Scientist: How does a nanobody grip a mostly helical surface that mixes greasy side chains with amides and charges, where burying a polar group without a partner is costly? The target is the SaV-like protein of an uncultured Caudovirales phage.

Target: MSFFVKKAEPKEIKIPQRIRNLDRASLLQWFDNSIMSLGASFDKWRYHDGPIGEVDDAIIALNNIWEELQGRVDAHN

Starting nanobody: DVQLVESGGGLVQPGGSLRLSCAASGDSFGIYMMGWYRQAPGKQRELVATIAGSGSTIYADSVKGRFTISRDNAKNTVYLQMNSLRPEDTAVYYCNAARLRADLDPISYWGQGTLVTVSS

Computed backbone of the complex, before any changes:
Amino acid sequence: MSFFVKKAEPKEIKIPQRIRNLDRASLLQWFDNSIMSLGASFDKWRYHDGPIGEVDDAIIALNNIWEELQGRVDAHN
Amino acid sequence: DVQLVESGGGLVQPGGSLRLSCAASGDSFGIYMMGWYRQAPGKQRELVATIAGSGSTIYADSVKGRFTISRDNAKNTVYLQMNSLRPEDTAVYYCNAARLRADLDPISYWGQGTLVTVSS
């Protein structure tokens, strides 16, 4: 089963309890807002001399929310 | 930093309507999750509604169908239209702007609040 390959990553990411306590709709809303934040930080870097570190932070935040969403799917099984 | 100023609170009879406004100052309004929260005397602050930069909304069950959150990103303003008001809606209403850091710790700003009283 391909599930074993997907679960090779250890549980190293420390997701705050506040995020772990969010219901599904709220977590998806935050994911949506984080996509907007990534777009804004990328636009700022590309066109407005913004710091590349803000883009990096936005990518990491988005990935951390994505990891929580994936973790909920995996725990379902 | 973001500064938030609420307005539109007041005294209204049950069944009436009010529209709250929250003017935001500062950069990048569109990246903030905007929200309305309320706190009645002796109670904990509770979520009323949130709206993402994309326009997606979430409402507390107690206000669904009666309240509408909206935002105007060009004017850096968020609104709460409150219809069919009830005495239990009496509270101080607070505007909130929030975003998440890389570690998902929030950066959050609050207004000073506007009082809504629903009474005969």
């Amino acid at each position: 089963m391909s599930f074993f390959v997907k679960k090779a990553e250890p549980k190293e990411i420390k997701i705050p309890q506040r995020i772990r306590n969010l219901d599904r709709a709220s977590l998806l809303q935050w994911f949506d807002n984080s996509i907007m934040s990534l777009g804004a930080s990328f636009d700022k870097w590309r066109y407005h001399d913004g710091p590349i570190g803000e883009v990096d932070d936005a990518i990491i935040a988005l990935n951390n929310i994505w990891e929580e969403l994936q973790g909920r799917v995996d725990a379902h099984n | 930093d973001v500064q938030l100023v609420e307005s539109g609170g007041g005294l209204v009879q049950p069944g009436g309507s009010l529209r709250l406004s929250c003017a935001a100052s500062g950069d990048s309004f569109g990246i903030y999750m905007m929200g309305w929260y309320r706190q009645a005397p002796g109670k904990q602050r509770e979520l009323v509604a949130t709206i993402a930069g994309s326009g997606s909304t979430i409402y507390a069950d107690s206000v669904k169908g009666r309240f509408t959150i909206s935002r105007d990103n060009a004017k850096n303003t968020v609104y709460l239209q409150m219809n069919s008001l009830r005495p239990e809606d009496t509270a101080v209403y607070y505007c909130n702007a929030a975003r998440l850091r890389a570690d998902l710790d929030p950066i959050s700003y609050w207004g000073q609040g506007t009082l809504v009283t629903v009474s005969s």

Colleague: It has to combine a close fit with hydrogen bonds. All structures and outcomes here are computed predictions, with no binding measurements behind them. Numbering is sequential along each chain, not by an antibody scheme. Mutations are always in the binder, and the residues they touch are the target's.

Scientist: What about tyrosine in place of Met33 and threonine in place of Leu104? Met33 rests on Gln29, Trp30 and Asn33, while Leu104 nestles among Ile15, Pro16, Ile19, Ala61, Asn64 and Ile65.

Colleague: Predicted binding is much weaker, and no reliable pose emerges. Tyrosine may crowd its site, or threonine may underfill a largely nonpolar one.

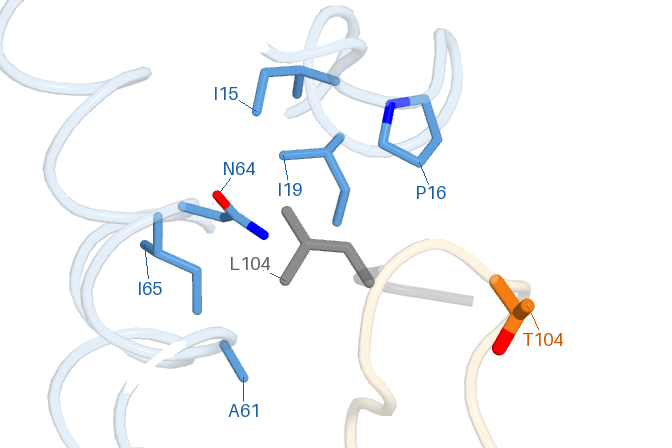
Threonine in place of Leu104, overlaid on the parent pose near target Pro16, Ile19 and Ile65, with old side chains gray, new orange and target blue. Each close-up shows one of several predicted models, with close polar atoms joined by dashes; the text follows the consensus of the predictions, so the two can differ.

Scientist: And threonine in place of Ser56, phenylalanine in place of Ile58 and leucine in place of Arg99? Ser56 hydrogen-bonds to Gln29 and Asp32, Ile58 covers Ala25, Ser26 and Gln29, and Arg99 grazes Trp30.

Colleague: That is a large predicted loss. The pose is again too uncertain to show why.

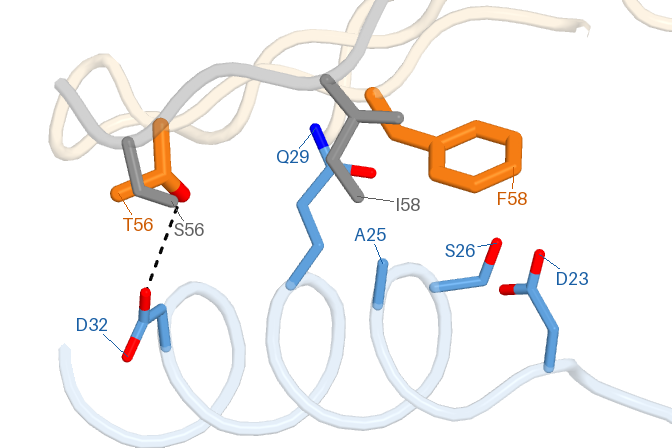
Phenylalanine in place of Ile58 and threonine in place of Ser56, near target Ala25, Gln29 and Asp32.

Scientist: Take leucine in place of Ile31 and threonine in place of Arg101. Ile31 lies against Ser37, its backbone bonded to Asn33, and Arg101 brushes Ala61.

Colleague: This variant is expected to be a stronger binder and becomes the parent sequence. Leu31 reaches Ala40 and Ser41 and adds a backbone bond to Ser37, while Thr101 stays peripheral. Leucine branches farther from the backbone, which may suit this helix.

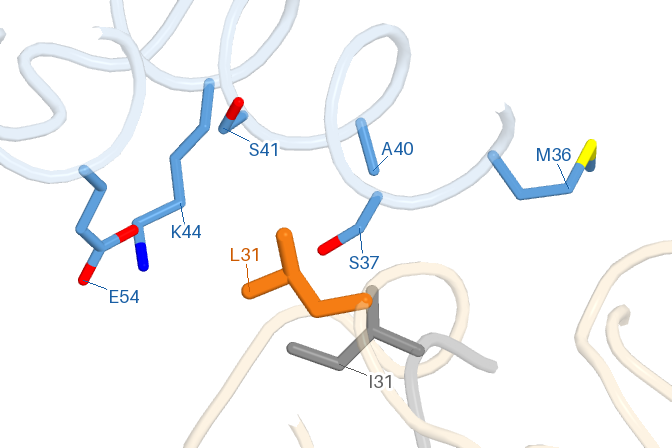
Leucine in place of Ile31, near target Ser37, Ala40 and Ser41.

Scientist: What about asparagine in place of that Leu31, aspartate in place of Ser54, which skims Asp32 and Met36, and valine in place of Leu104, in its nonpolar nook?

Colleague: The modelled interaction gets much weaker. Asn31 keeps only backbone bonds, Asp54 approaches the like-charged Asp32, and Val104 largely withdraws. Lost packing and repulsion could both contribute.

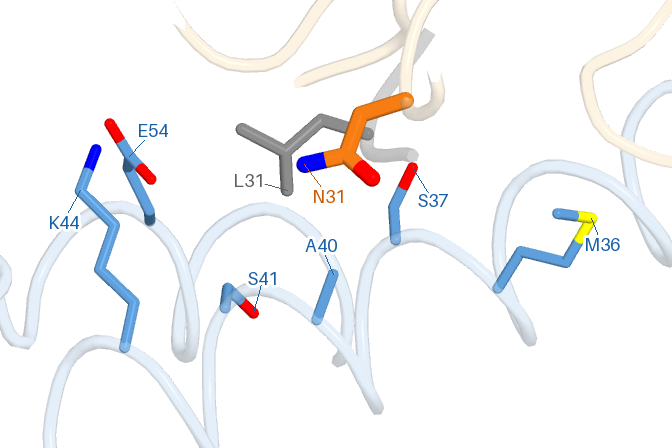
Asparagine in place of Leu31, near target Ser37, Ala40 and Ser41.

Scientist: And proline in place of Leu31, on Ser37, Ala40 and Ser41, with glycine in place of Asp103, just reaching Pro16?

Colleague: Predicted binding is weaker. Pro31 keeps the backbone bonds but misses Ser41, and glycine may loosen CDR3.

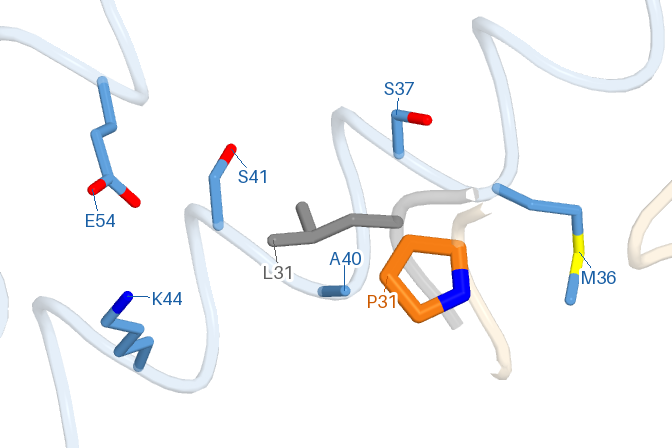
Proline in place of Leu31, near target Ser37, Ala40 and Ser41.

Scientist: Consider phenylalanine in place of Gly30, asparagine in place of Tyr32 and leucine in place of Ser56. Gly30 skirts Met36, Ser37 and Ala40, Tyr32 grazes Asn33, and Ser56 bonds to Gln29 and Asp32.

Colleague: They are predicted to diminish binding. Phe30 settles on Met36 and Ala40, but Leu56 cannot hydrogen-bond to Asp32, and the salt bridge from binder Asp27 to target Lys44 disappears. The added packing apparently fails to compensate.

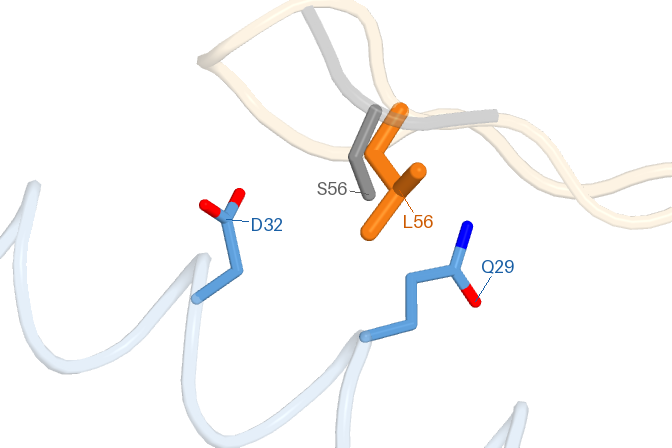
Leucine in place of Ser56, near target Gln29 and Asp32.

Scientist: What of serine in place of Tyr32, threonine in place of Ala52 and histidine in place of Arg99? Ala52 sits against Asn33; the others only brush Asn33, Trp30 or Glu54.

Colleague: Predicted binding is far weaker. Thr52 bonds to Asp32, but binder Leu31 and Gly53 lose their backbone bonds to target Asn33. The bulkier threonine may displace those loops.

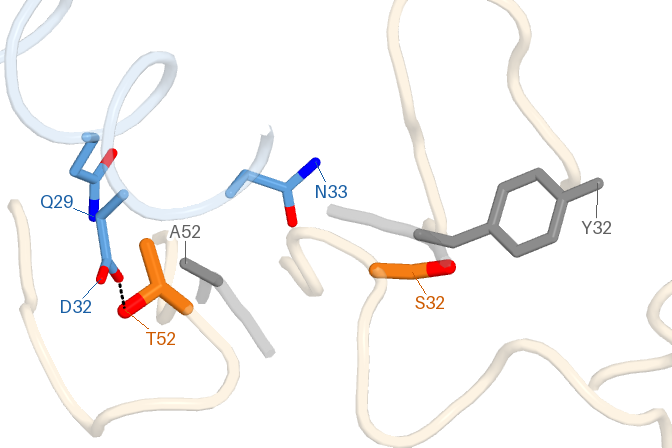
Threonine in place of Ala52 and serine in place of Tyr32, near target Gln29, Asp32 and Asn33.

Scientist: How about isoleucine in place of Leu31, again on Ser37, Ala40 and Ser41, and glutamate in place of Asp105, at the fringe of Arg18?

Colleague: It is a predicted loss. Ile31 gives up Ala40 and Ser41 while Glu105 remains marginal, which fits a preference for leucine's shape.

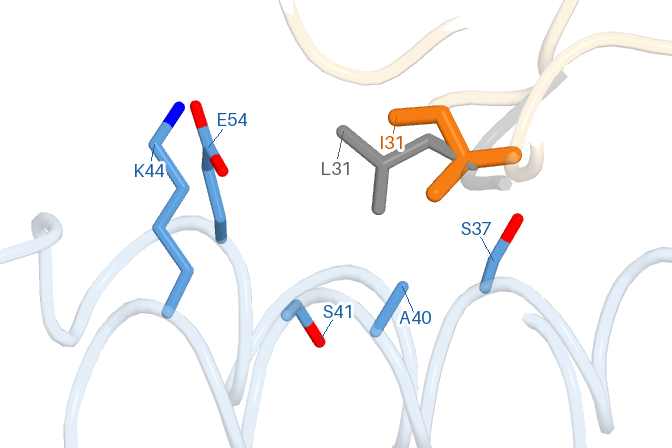
Isoleucine in place of Leu31, near target Ser37, Ala40 and Ser41.

Scientist: And phenylalanine in place of both Gly30 and Arg99, which lightly touch the Met36 region and Trp30 with Glu54, respectively?

Colleague: That is expected to be a much weaker binder. Phe30 meets Met36 and Ala40, but binder Leu31 leaves target Ser37, suggesting that the ring pushes CDR1 aside. Removing arginine's charge near an acidic patch may also hurt.

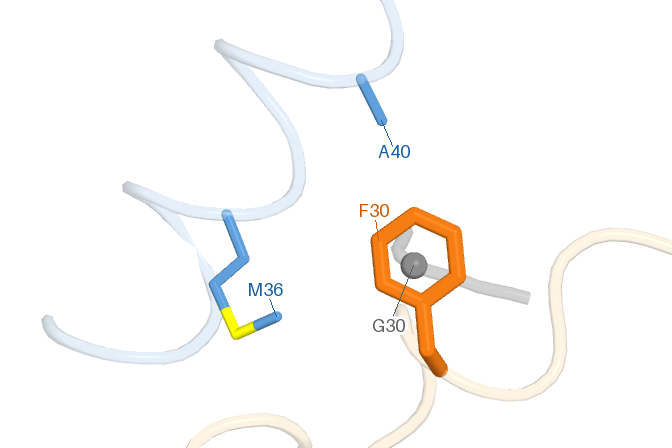
Phenylalanine in place of Gly30, near target Met36 and Ala40.

Scientist: Take asparagine in place of Ser28, threonine in place of Ile58 and alanine in place of Asp103. Ser28 skims Ala40 and Lys44, Ile58 covers Ala25, Ser26 and Gln29, and Asp103 grazes Pro16.

Colleague: The predicted loss is large. Asn28 has no stable partner, Thr58 scarcely reaches Gln29, and binder Thr50 loses its backbone bond to that glutamine. Isoleucine's bulk may help seat CDR2.

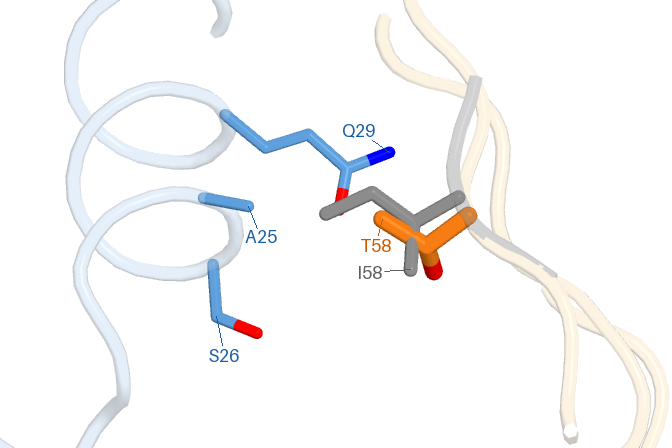
Threonine in place of Ile58, near target Ala25, Ser26 and Gln29.

Scientist: What about serine in place of Thr50, asparagine in place of Gly53 and phenylalanine in place of Leu100? Thr50 bonds to Gln29, Gly53's backbone bonds to Asn33, and Leu100 leans on Trp30.

Colleague: Together they are predicted to boost binding, giving a new parent sequence. Ser50 keeps its bonds, Asn53 adds hydrogen bonds to Ser37 and Asn33's backbone while lying against Met36, and Phe100 spans Trp30 and Ile19. Binder Leu31 trades target Ala40 and Ser41 for Glu54, and binder Asp27 loses its salt bridge. A well-partnered amide and a broader nonpolar ring could both help.

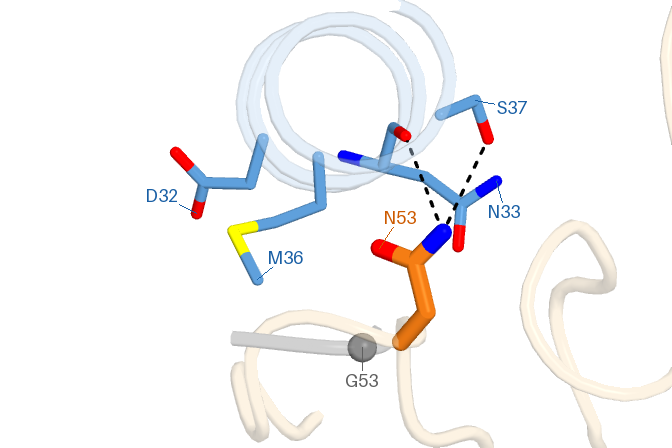
Asparagine in place of Gly53, near target Asn33, Met36 and Ser37.

Scientist: And valine in place of both Met33 and Ala102, with glutamine in place of Asp105? Met33 rests on Gln29, Trp30 and Asn33, Ala102 on Asp57, and Asp105 now forms a salt bridge with Arg18.

Colleague: The modelled interaction gets far weaker. Val102 adds Asp56 and Ile60, but Val33 falls short of Gln29 and neutral Gln105 forfeits the salt bridge. Those losses probably dominate.

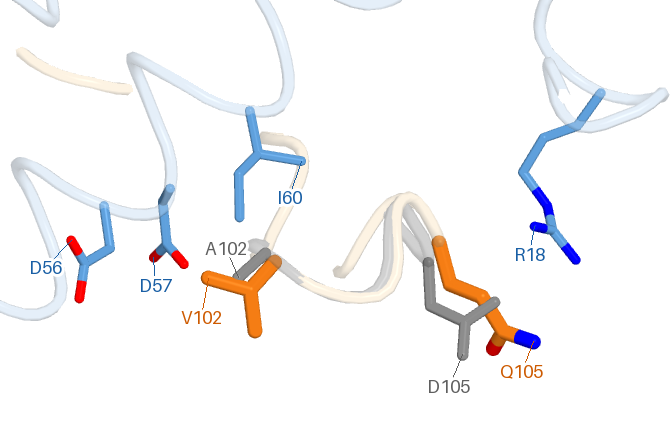
Valine in place of Ala102 and glutamine in place of Asp105, near target Arg18, Asp57 and Ile60.

Scientist: Consider arginine in place of Thr101, asparagine in place of Asp103 and isoleucine in place of Pro106. Thr101 brushes Asp57, Asp103 brushes Arg18, and Pro106 lies against Arg18.

Colleague: Predicted binding is stronger, and this becomes the parent sequence. Ile106 stays on Arg18, Arg101 remains peripheral, and Asn103 has no lasting contact. The contacts explain little, though a more positive loop may suit target Asp56 and Asp57.

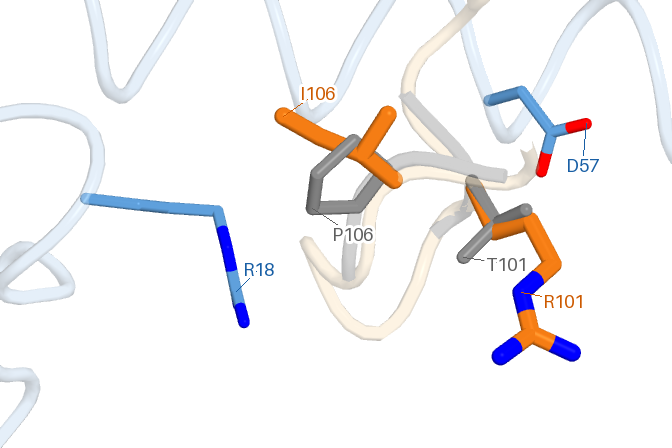
Isoleucine in place of Pro106 and arginine in place of Thr101, near target Arg18 and Asp57.

Scientist: What of isoleucine in place of Leu31, now on Ser37 and Glu54, and lysine in place of Ile58, over Ala25, Ser26 and Gln29?

Colleague: They are predicted to diminish binding. Ile31 keeps the same contacts. Lys58 pairs with Asp23 and bonds to Ser26 but leaves Gln29, so polar links may be a poor trade for that packing.

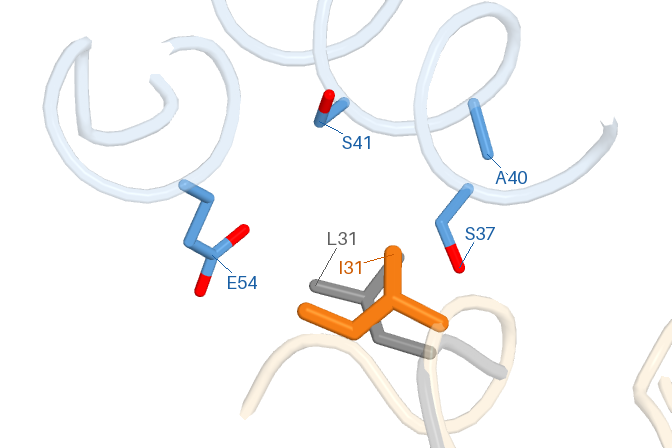
Isoleucine in place of Leu31, near target Ser37 and Glu54.

Scientist: And arginine in place of Ser54, at the edge of Asp32 and Met36, with serine in place of that same Ile58?

Colleague: This is expected to be a far weaker binder. Arg54 lies on Met36 without pairing with Asp32, and Ser58 only grazes Gln29, probably leaving isoleucine's patch uncovered.

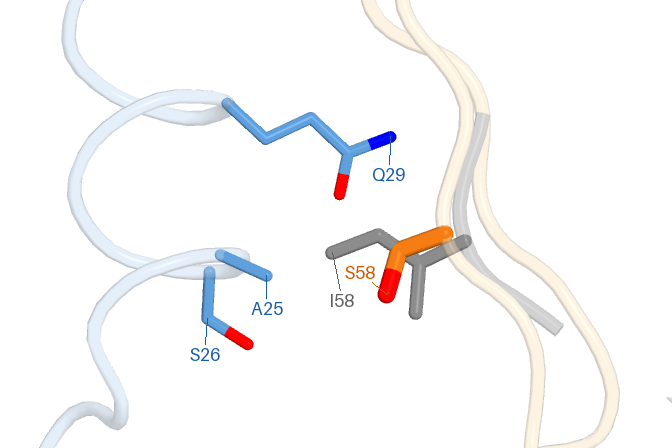
Serine in place of Ile58, near target Ala25, Ser26 and Gln29.

Scientist: How about threonine in place of Ser50, aspartate in place of Ala102 and valine in place of Leu104? Ser50 bonds to Gln29, Ala102 meets Asp56 and Asp57, and Leu104 touches Pro16, Ile60 and Asn64, its backbone bonded to Arg18.

Colleague: Predicted binding is essentially unchanged, so the parent sequence stays. Thr50 keeps its bonds, Asp102 retains only a backbone bond to Asp57, and Val104 mostly disengages. Binder Asn103 now meets target Ile60, and binder Ile106's backbone bonds to target Arg18, perhaps compensating.

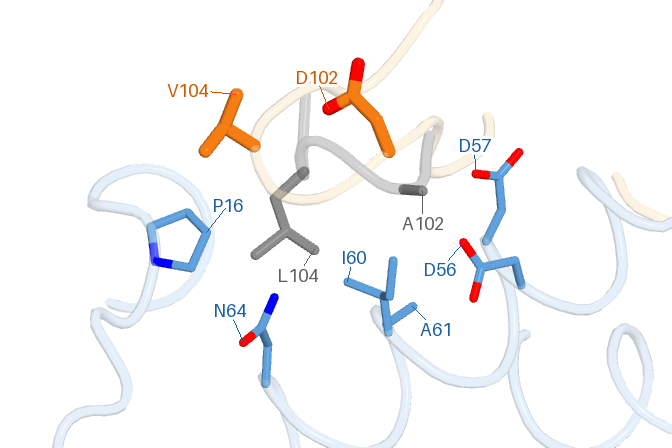
Valine in place of Leu104 and aspartate in place of Ala102, near target Pro16, Asp57 and Ile60.

Scientist: Which design comes out best overall?

Colleague: The current parent sequence, which carries Leu31, Ser50, Asn53, Phe100, Asn103 and Ile106. It has a confidently modelled interface and is expected to be a much stronger binder than the start.

Final nanobody: DVQLVESGGGLVQPGGSLRLSCAASGDSFGLYMMGWYRQAPGKQRELVASIANSGSTIYADSVKGRFTISRDNAKNTVYLQMNSLRPEDTAVYYCNAARFRANLDIISYWGQGTLVTVSS

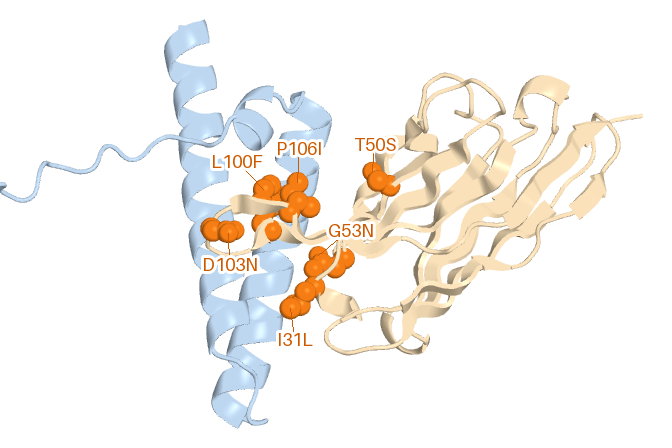
The final complex, with the target pale blue, the binder pale orange and side chains differing from the start as orange spheres.

Scientist: So what does this target want?

Colleague: Mutations came in groups, so individual roles are inferred. The predictions favor nonpolar cover: binder Leu31 on target Ser37, Met33 and Phe100 around target Trp30, and Ile58 over target Ala25 to Gln29. They favor neutral polar partners too, with a small hydroxyl at binder position 50 for target Gln29, and Asn53 for target Asn33 and Ser37. In the final model, binder Arg99 and Asp105 form salt bridges with target Asp57 and Arg18, respectively. Binder position 104 can tolerate valine in some settings. The predictions argue against bulk at binder positions 30 and 52, acid beside target Asp32, and replacing binder Met33, Ile58 or Arg99.